How can a small helical protein grip a surface where nonpolar side chains, exposed backbone and charged groups lie close together? It has to cover the greasy parts while leaving the polar ones a partner or access to water. Here the surface belongs to a helix-turn-helix domain protein from Roseobacteraceae, and the binder is a 67-residue minibinder with three helices.

Target sequence: MTMALPFLSVTDCARHFSFSERTVYEMIKSGELRAEKFGSYLIAWPDAWACEQGPVPRPELYMRYMSDLLSRQALARRSGRSLRTVDRWLDSGLPTRNVRASVRVNPVDAAEWLRGKYGTSIRLNRLLACGTAPPVPQNA

Starting binder sequence: MLEEILKRFKKASDESADRLLKKAIDFSIDFGKYNPEGSSENREFLKAMLKLYEKRKKKKKKKKKKK

A model of the two together, with the target as the first chain:
Amino acid sequence: MTMALPFLSVTDCARHFSFSERTVYEMIKSGELRAEKFGSYLIAWPDAWACEQGPVPRPELYMRYMSDLLSRQALARRSGRSLRTVDRWLDSGLPTRNVRASVRVNPVDAAEWLRGKYGTSIRLNRLLACGTAPPVPQNA
Amino acid sequence: MLEEILKRFKKASDESADRLLKKAIDFSIDFGKYNPEGSSENREFLKAMLKLYEKRKKKKKKKKKKK
Repeated sequence: MTMALPFLSVTDCARHFSFSERTVYEMIKSGELRAEKFGSYLIAWPDAWACEQGPVPRPELYMRYMSDLLSRQALARRSGRSLRTVDRWLDSGLPTRNVRASVRVNPVDAAEWLRGKYGTSIRLNRLLACGTAPPVPQNA
Repeated sequence: MLEEILKRFKKASDESADRLLKKAIDFSIDFGKYNPEGSSENREFLKAMLKLYEKRKKKKKKKKKKK
């Protein structure tokens, strides 16, 4: 997805949160996630971001925060590190955007933090190979 | 993908569709303001959404005035 569509399907939202569709439906039914039923459910991006523990992004940051969130396991796989290493990063202040008490990490936030901590000694290309948003320029 | 979304709005006749259409327009205006290099497709989508929104708004106004 290289375009800024204004809303998510349940399938898109599940992929973005790294949840099952069942969990997204539960969030809608409980009122935790605002959605409009229009044939199927559609979720506006600000309403999805409101479920994340973090600020709703300003428009200049929309593309960054439209990136699919990473679970601990996904972050470990994409960084090429163990879950123990990811947990050490979390303990050291790696930024999160947790949803429903599940640990979730924006890949651009993670890449930026890891670059700042480890410099060029860590490979970040896999973190930014997400299929839902354009790559964000990396700062040295 | 844009055409599929626009087809759904063209077929819809309820207030949920109007709310979604307004949310989509507002998002696309804000997105386009701050992301100009990706804007050609966004502008075409925004134009189509505005056209539908105004058409539906006129339709509702016309119904409201008739006796």

All the structures and binding effects below come from computation rather than experiment. Every replacement is in the binder, and each mutant is built from and compared with the reference, the best design up to that point.

What happens when F9L in the first helix is combined with N35Y in the loop after the second?

Result: Predicted binding is stronger. Asn35 only rests against the target's Met63, whereas Tyr35 packs against Glu60 and Met63 and hydrogen-bonds to the backbone of Glu60, Tyr62 and Met63. A ring with a polar tip seems well suited to this helical stretch. Leu9 keeps the target's Phe38 but gives up Phe7, and the binder's Ser16 now also meets Phe38. Neither replacement is tested alone, and both enter the reference.

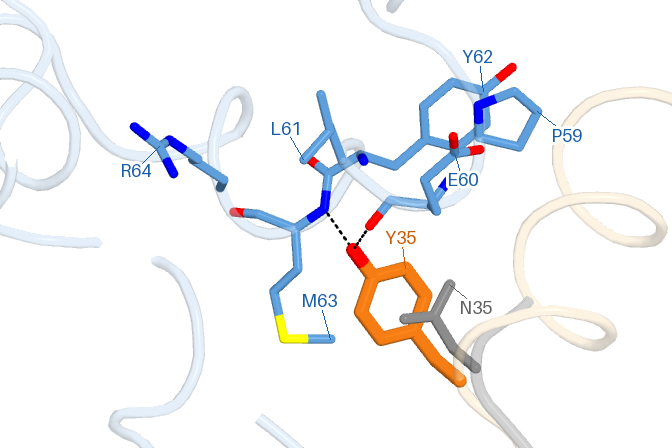
N35Y beside target residues Pro59 to Arg64, with the old side chain in gray, the new one in orange and the target's residues in blue. Only one of the repeated predictions is pictured each time, with dashes for its possible hydrogen bonds; a bond that most other predictions lack is treated as absent in the text.

What does A12G do in the loop after the first helix?

Result: It is predicted to impair binding. The methyl group of Ala12 lies against the target's Phe38, which glycine hardly reaches. New contacts from the binder's Met1 to the target's Leu5, and from its Leu20 to Phe7, apparently do not compensate. The reference is unchanged.

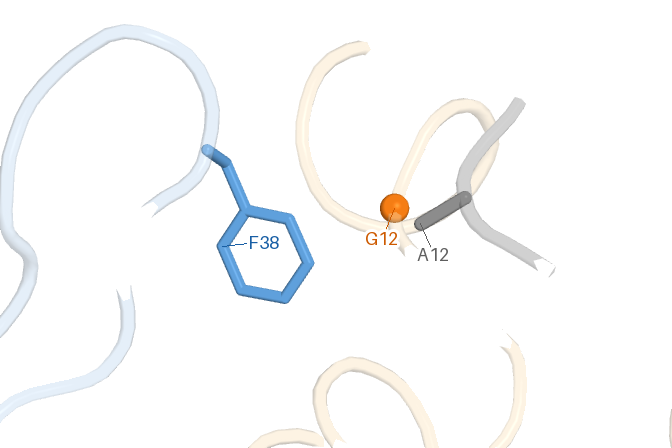
A12G next to the target's Phe38.

How does a mutant carrying R8A, A12G, L20M and Y34A fare?

Result: Predicted affinity rises. Met20 keeps the contacts of Leu20 with the target's Glu36, Phe38 and Leu42 and adds Phe7, perhaps because its flexible chain fits further between the rings. Ala8 trades a hydrogen bond to the target's Ser40 for packing on Phe38, while Ala34 keeps Pro59 but loses Glu60. Gly12 again has little contact with Phe38. Since A12G alone is expected to hurt, the gain probably comes from among the other three. All four are carried forward.

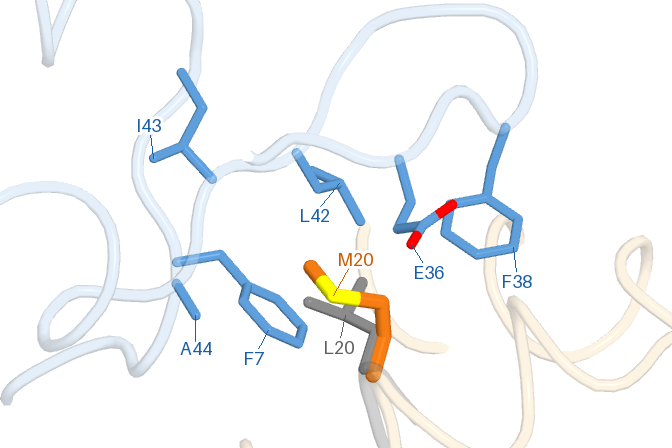
L20M among the target's Phe7, Glu36, Phe38, Leu42, Ile43 and Ala44.

What follows from Y35V, which puts a short, branched side chain in the loop?

Result: Predicted affinity falls. Val35 makes no lasting contact with the target, so the packing on Met63 and the backbone hydrogen bonds to Glu60, Tyr62 and Met63 all go, although the binder's Phe27 picks up Pro46. Nonpolar character alone seems insufficient here without reach or a polar tip. Tyr35 stays.

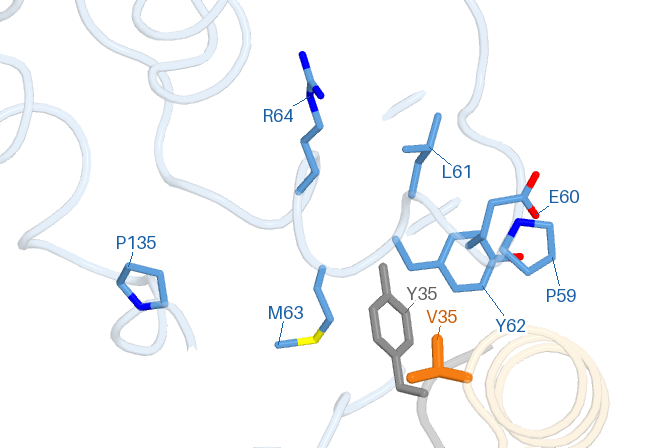
Y35V with target residues Pro59 to Arg64 and Pro135.

What is the effect of A24G in the middle of the second helix?

Result: This replacement is expected to help. Ala24 packs against the target's Pro6 and Phe7, which Gly24 only grazes, but contacts appear elsewhere. The binder's Met20 reaches the target's Ile43, its Phe45 reaches Leu5, and its Met49 reaches Pro6. Glycine usually destabilizes a helix, yet removing the methyl may let the surrounding side chains settle closer. Gly24 joins the reference.

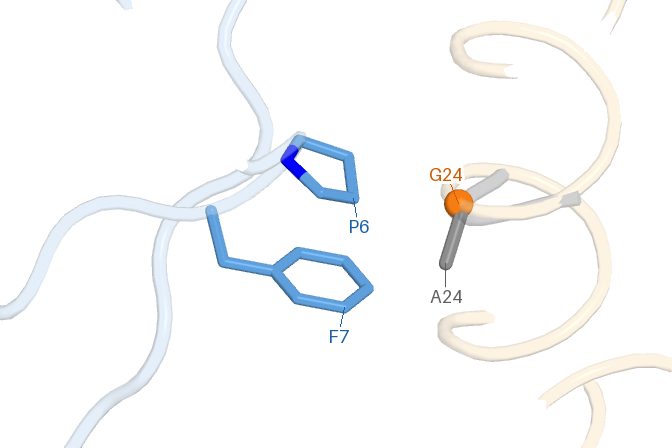
A24G facing the target's Pro6 and Phe7.

How do M20L, K23A and Y35F behave together?

Result: Predicted binding is weaker. Leu20 loses the target's Ile43 and Ala44. Ala23 escapes a nearby like charge, the target's Arg34, but forfeits the salt bridge to Asp47 and most of the contact with Ala44. Phe35 still packs on the target's Glu60 and Met63 and adds Val136 and Pro137, but it lacks a hydroxyl and the backbone hydrogen bonds vanish. Any of these losses could matter, and none of the replacements is kept.

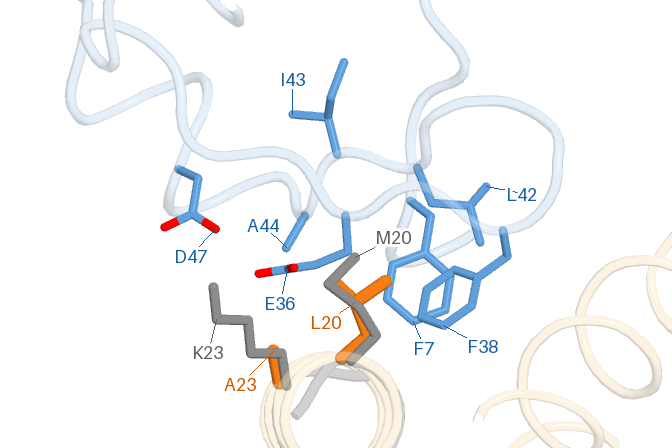
M20L and K23A with the target's Phe7, Glu36, Phe38, Leu42, Ile43, Ala44 and Asp47.

What about L2N in the first helix, with G38A and K63S in the third?

Result: The mutant is predicted to improve binding. The contacts do not explain why. Asn2 merely brushes the target's Met3 and Leu5, where Leu2 packs against both. The binder's Ala38 just reaches the target's Met1, and its position 63 stays clear of the interface. Alanine may steady the helix better than glycine, but that is conjecture. All three pass into the reference.

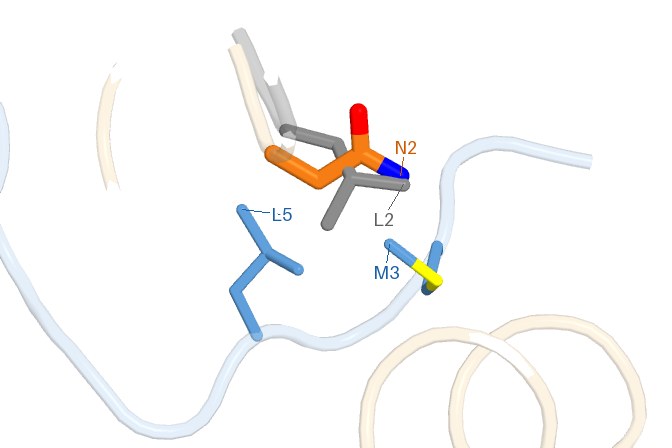
L2N near the target's Met3 and Leu5.

What happens with four aromatic replacements, R19W, G24F, N42F and F45W?

Result: Predicted affinity falls steeply. Trp19 lies against the target's Arg34 and Glu36, removing a charge repulsion with the first but also the salt bridge with the second. Phe24 packs on the target's Pro6 and Phe7, while Trp45 keeps Leu5 and loses Pro6. Phe42 lacks even the light touch of Asn42 on the target's Met3 and Ala4. The binder's Phe27 gains Met66, but its Ile5 and Phe31 lose Leu42 and Ala4, respectively. The added bulk may wedge the surfaces apart, though no single replacement can be blamed. The mutant is set aside.

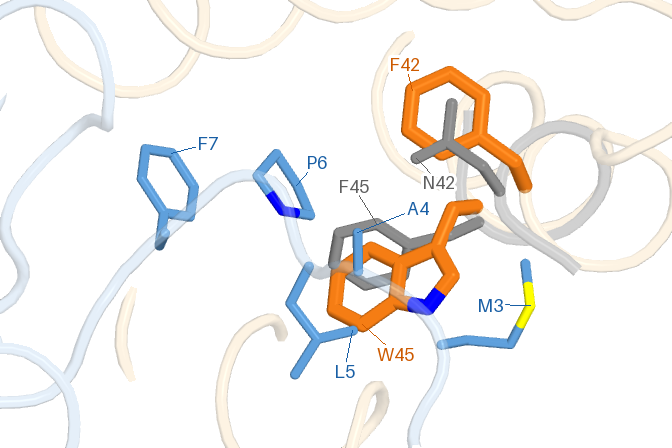
F45W and N42F alongside target residues Met3 to Phe7.

What comes of removing three charges with K10A, E37N and K59A?

Result: Predicted binding is far weaker, and no reliable bound arrangement emerges. None of the three original side chains holds the target steadily, so lost contacts offer no explanation. The outcome may reflect an effect on the binder's fold, or uncertainty in the modelling. The reference stands.

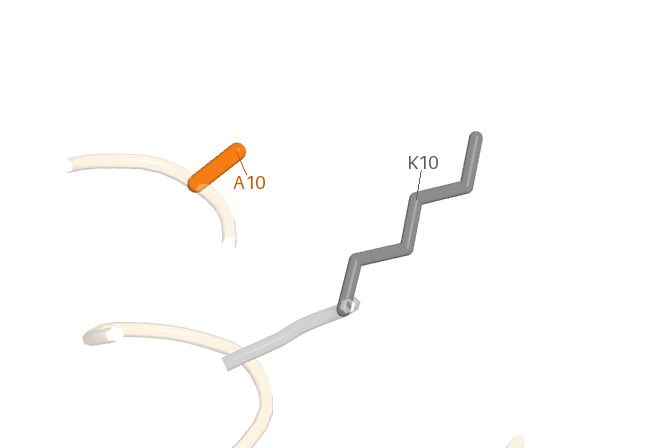
K10A with the mutant overlaid on the reference's pose and no target residue near enough to draw.

How does the lysine-rich end of the third helix respond to K57Q and K60Y?

Result: The pair is expected to hurt badly, although the mutant cannot be placed on the target with confidence. Neither lysine has a steady target contact in the reference, so the cause is unclear. Both are retained.

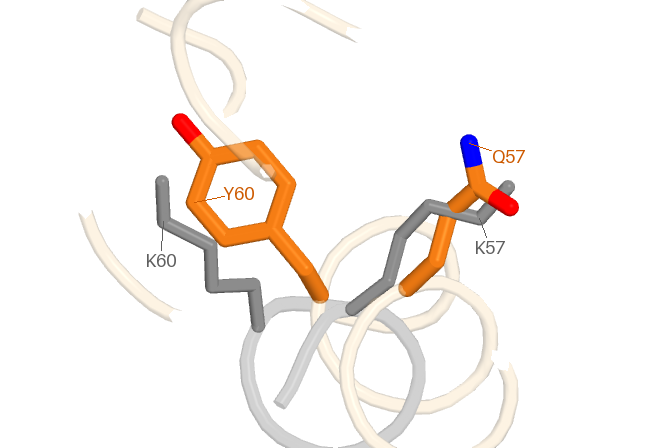
K57Q and K60Y with the mutant overlaid on the reference's pose and no target residue within drawing range.

What do M1S at the binder's tip and L52V in the third helix change?

Result: Predicted affinity is about the same. Ser1 loses the packing of Met1 on the target's Leu5, and position 52 is off the interface either way. The binder's Asp30 also slips off the target's Tyr62. These contacts appear dispensable, and the reference remains.

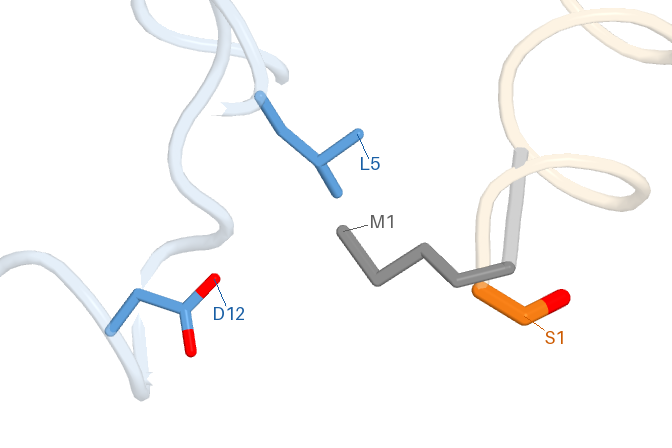
M1S with the target's Leu5 and Asp12.

What if N2L in the first helix accompanies F27I in the second?

Result: Predicted affinity is lower. Phe27 spans the target's Pro6, Trp45, Pro46, Trp49 and Tyr62, whereas the smaller Ile27 misses both tryptophans. A broad ring plausibly fills this aromatic patch better. However, the restored Leu2 finds no steady contact and may contribute to the outcome. Neither is adopted.

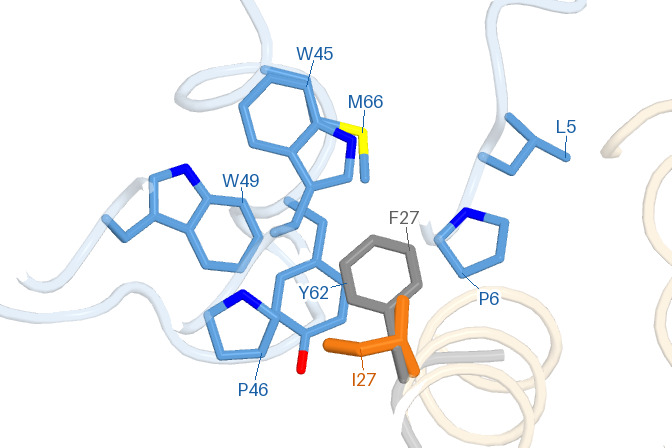
F27I among the target's Leu5, Pro6, Trp45, Pro46, Trp49, Tyr62 and Met66.

How do K57Q and K59A fare as a pair?

Result: Predicted binding is essentially unchanged. Both positions stay away from the target, though the binder's Ser16 gains a contact with the target's Glu36. Each replacement has appeared in a mutant with far weaker predicted binding, so this result suggests that neither causes that loss unaided. The reference is kept.

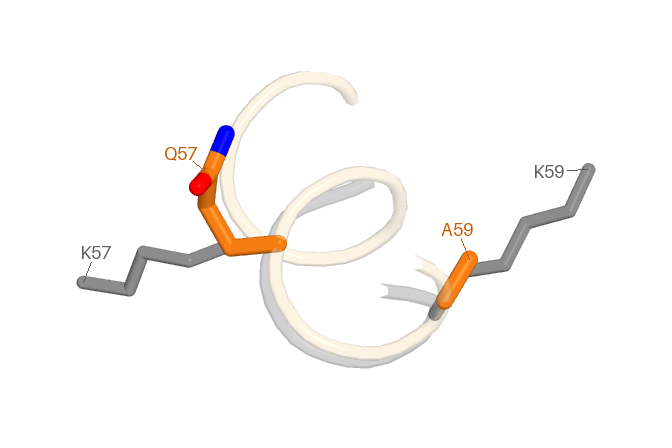
K57Q and K59A, with no target residue close enough to show.

What is the outcome of G32L in the second helix with E37N and S40K in the third?

Result: Predicted affinity holds roughly level. Leu32 and Lys40, like the residues they replace, make no steady target contact, and Asn37 skims the target's Met1 and Thr2. The binder's Phe31 packs on Thr2 and its Ser39 forms a backbone-to-backbone hydrogen bond with it, while its Asp30 loses Tyr62. Extra contacts with this possibly flexible end of the target seem to add little, and the replacements are dropped.

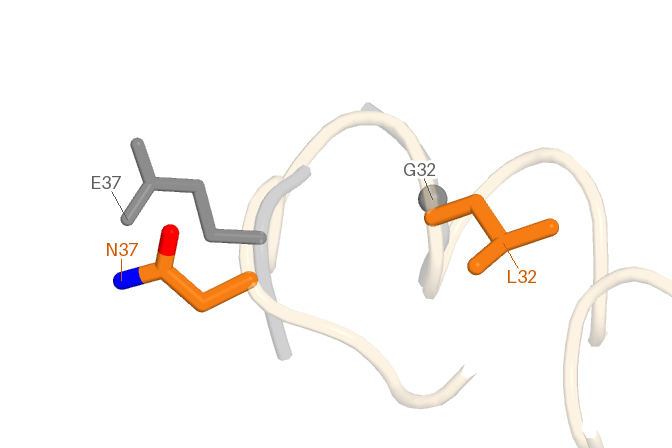
E37N and G32L, with no target residue near enough to appear.

What happens when K11N and S13P, around the first helix's end, are joined by K57Q?

Result: The combination is predicted to impair binding severely, with no trustworthy model of the complex. None of the original residues has a steady target contact. Proline restricts the backbone and might distort the loop beside the target's Phe38, but this mutant cannot establish that. The reference does not change.

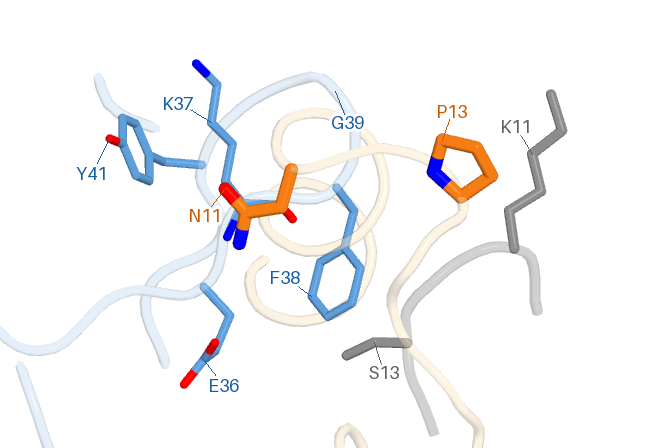
S13P and K11N with the mutant overlaid on the reference's pose, near the target's Glu36, Lys37, Phe38, Gly39 and Tyr41.

How do F31M and A34V affect the far end of the second helix?

Result: They are expected to hurt. Met31 keeps the target's Tyr62 and Met63 but loses Ala4, while Val34 touches Pro59 and Glu60 just as alanine does. The binder's Phe27 gains Met66 and its Asp30 loses Tyr62. The missing ring could be responsible, as could valine's poorer fit in a helix. Neither replacement is retained.

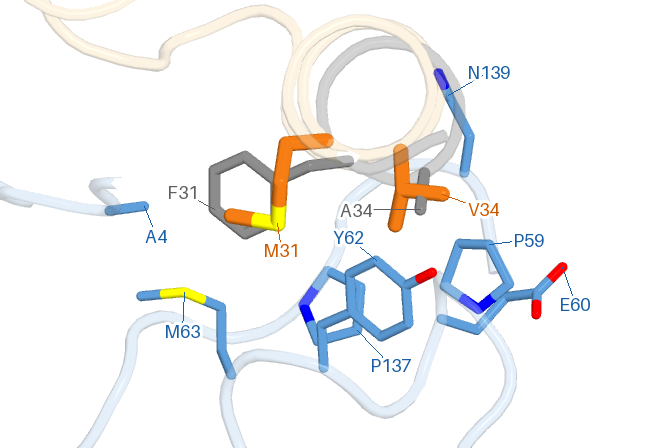
F31M and A34V with the target's Ala4, Pro59, Glu60, Tyr62, Met63, Pro137 and Asn139.

The best design overall is the reference that carries L2N, R8A, F9L, A12G, L20M, A24G, Y34A, N35Y, G38A and K63S. Its predicted binding is far stronger than that of the starting design, and its interface is modelled with confidence.

Final binder sequence: MNEEILKALKKGSDESADRMLKKGIDFSIDFGKAYPEASSENREFLKAMLKLYEKRKKKKKKSKKKK

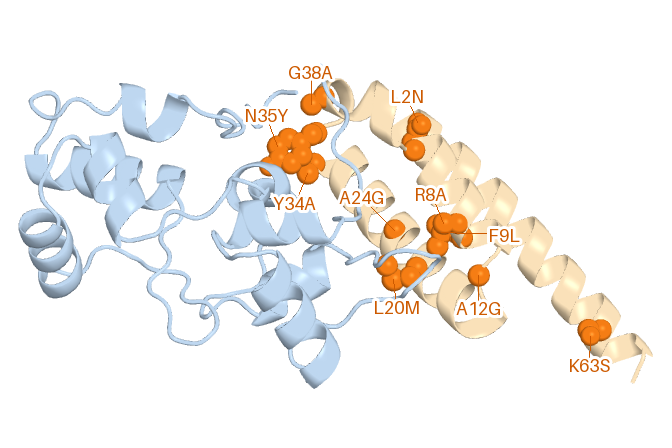
The final complex, with the target in pale blue, the binder in pale orange and side chains that differ from the start as orange spheres.

What, then, does this target want from a binder? The predictions favor nonpolar cover for the target's Phe7, Phe38 and Leu42, supplied by the binder's Ile5, Ala8, Leu9, Ala17 and flexible Met20. They favor aromatic rings at binder position 27, against Pro6, Trp45, Trp49 and Tyr62, and at 31, against Ala4, Tyr62 and Met63. The binder's Phe45 and Met49 complete the packing around the target's Pro6. At the polar edges, its Arg19 and Lys23 pair with the target's Glu36 and Asp47.

Single replacements give the clearest evidence, favoring tyrosine over valine at binder position 35, where it both packs and hydrogen-bonds to the target's backbone, and glycine over alanine at 24. They also favor alanine over glycine at 12, even though the final design carries glycine there. The predictions argue against crowding several new rings into the interface, shrinking the rings at 27 and 31, or giving up the salt bridges, although those lessons rest on combined replacements. They also caution against assuming that a position is free to change because it does not touch the target.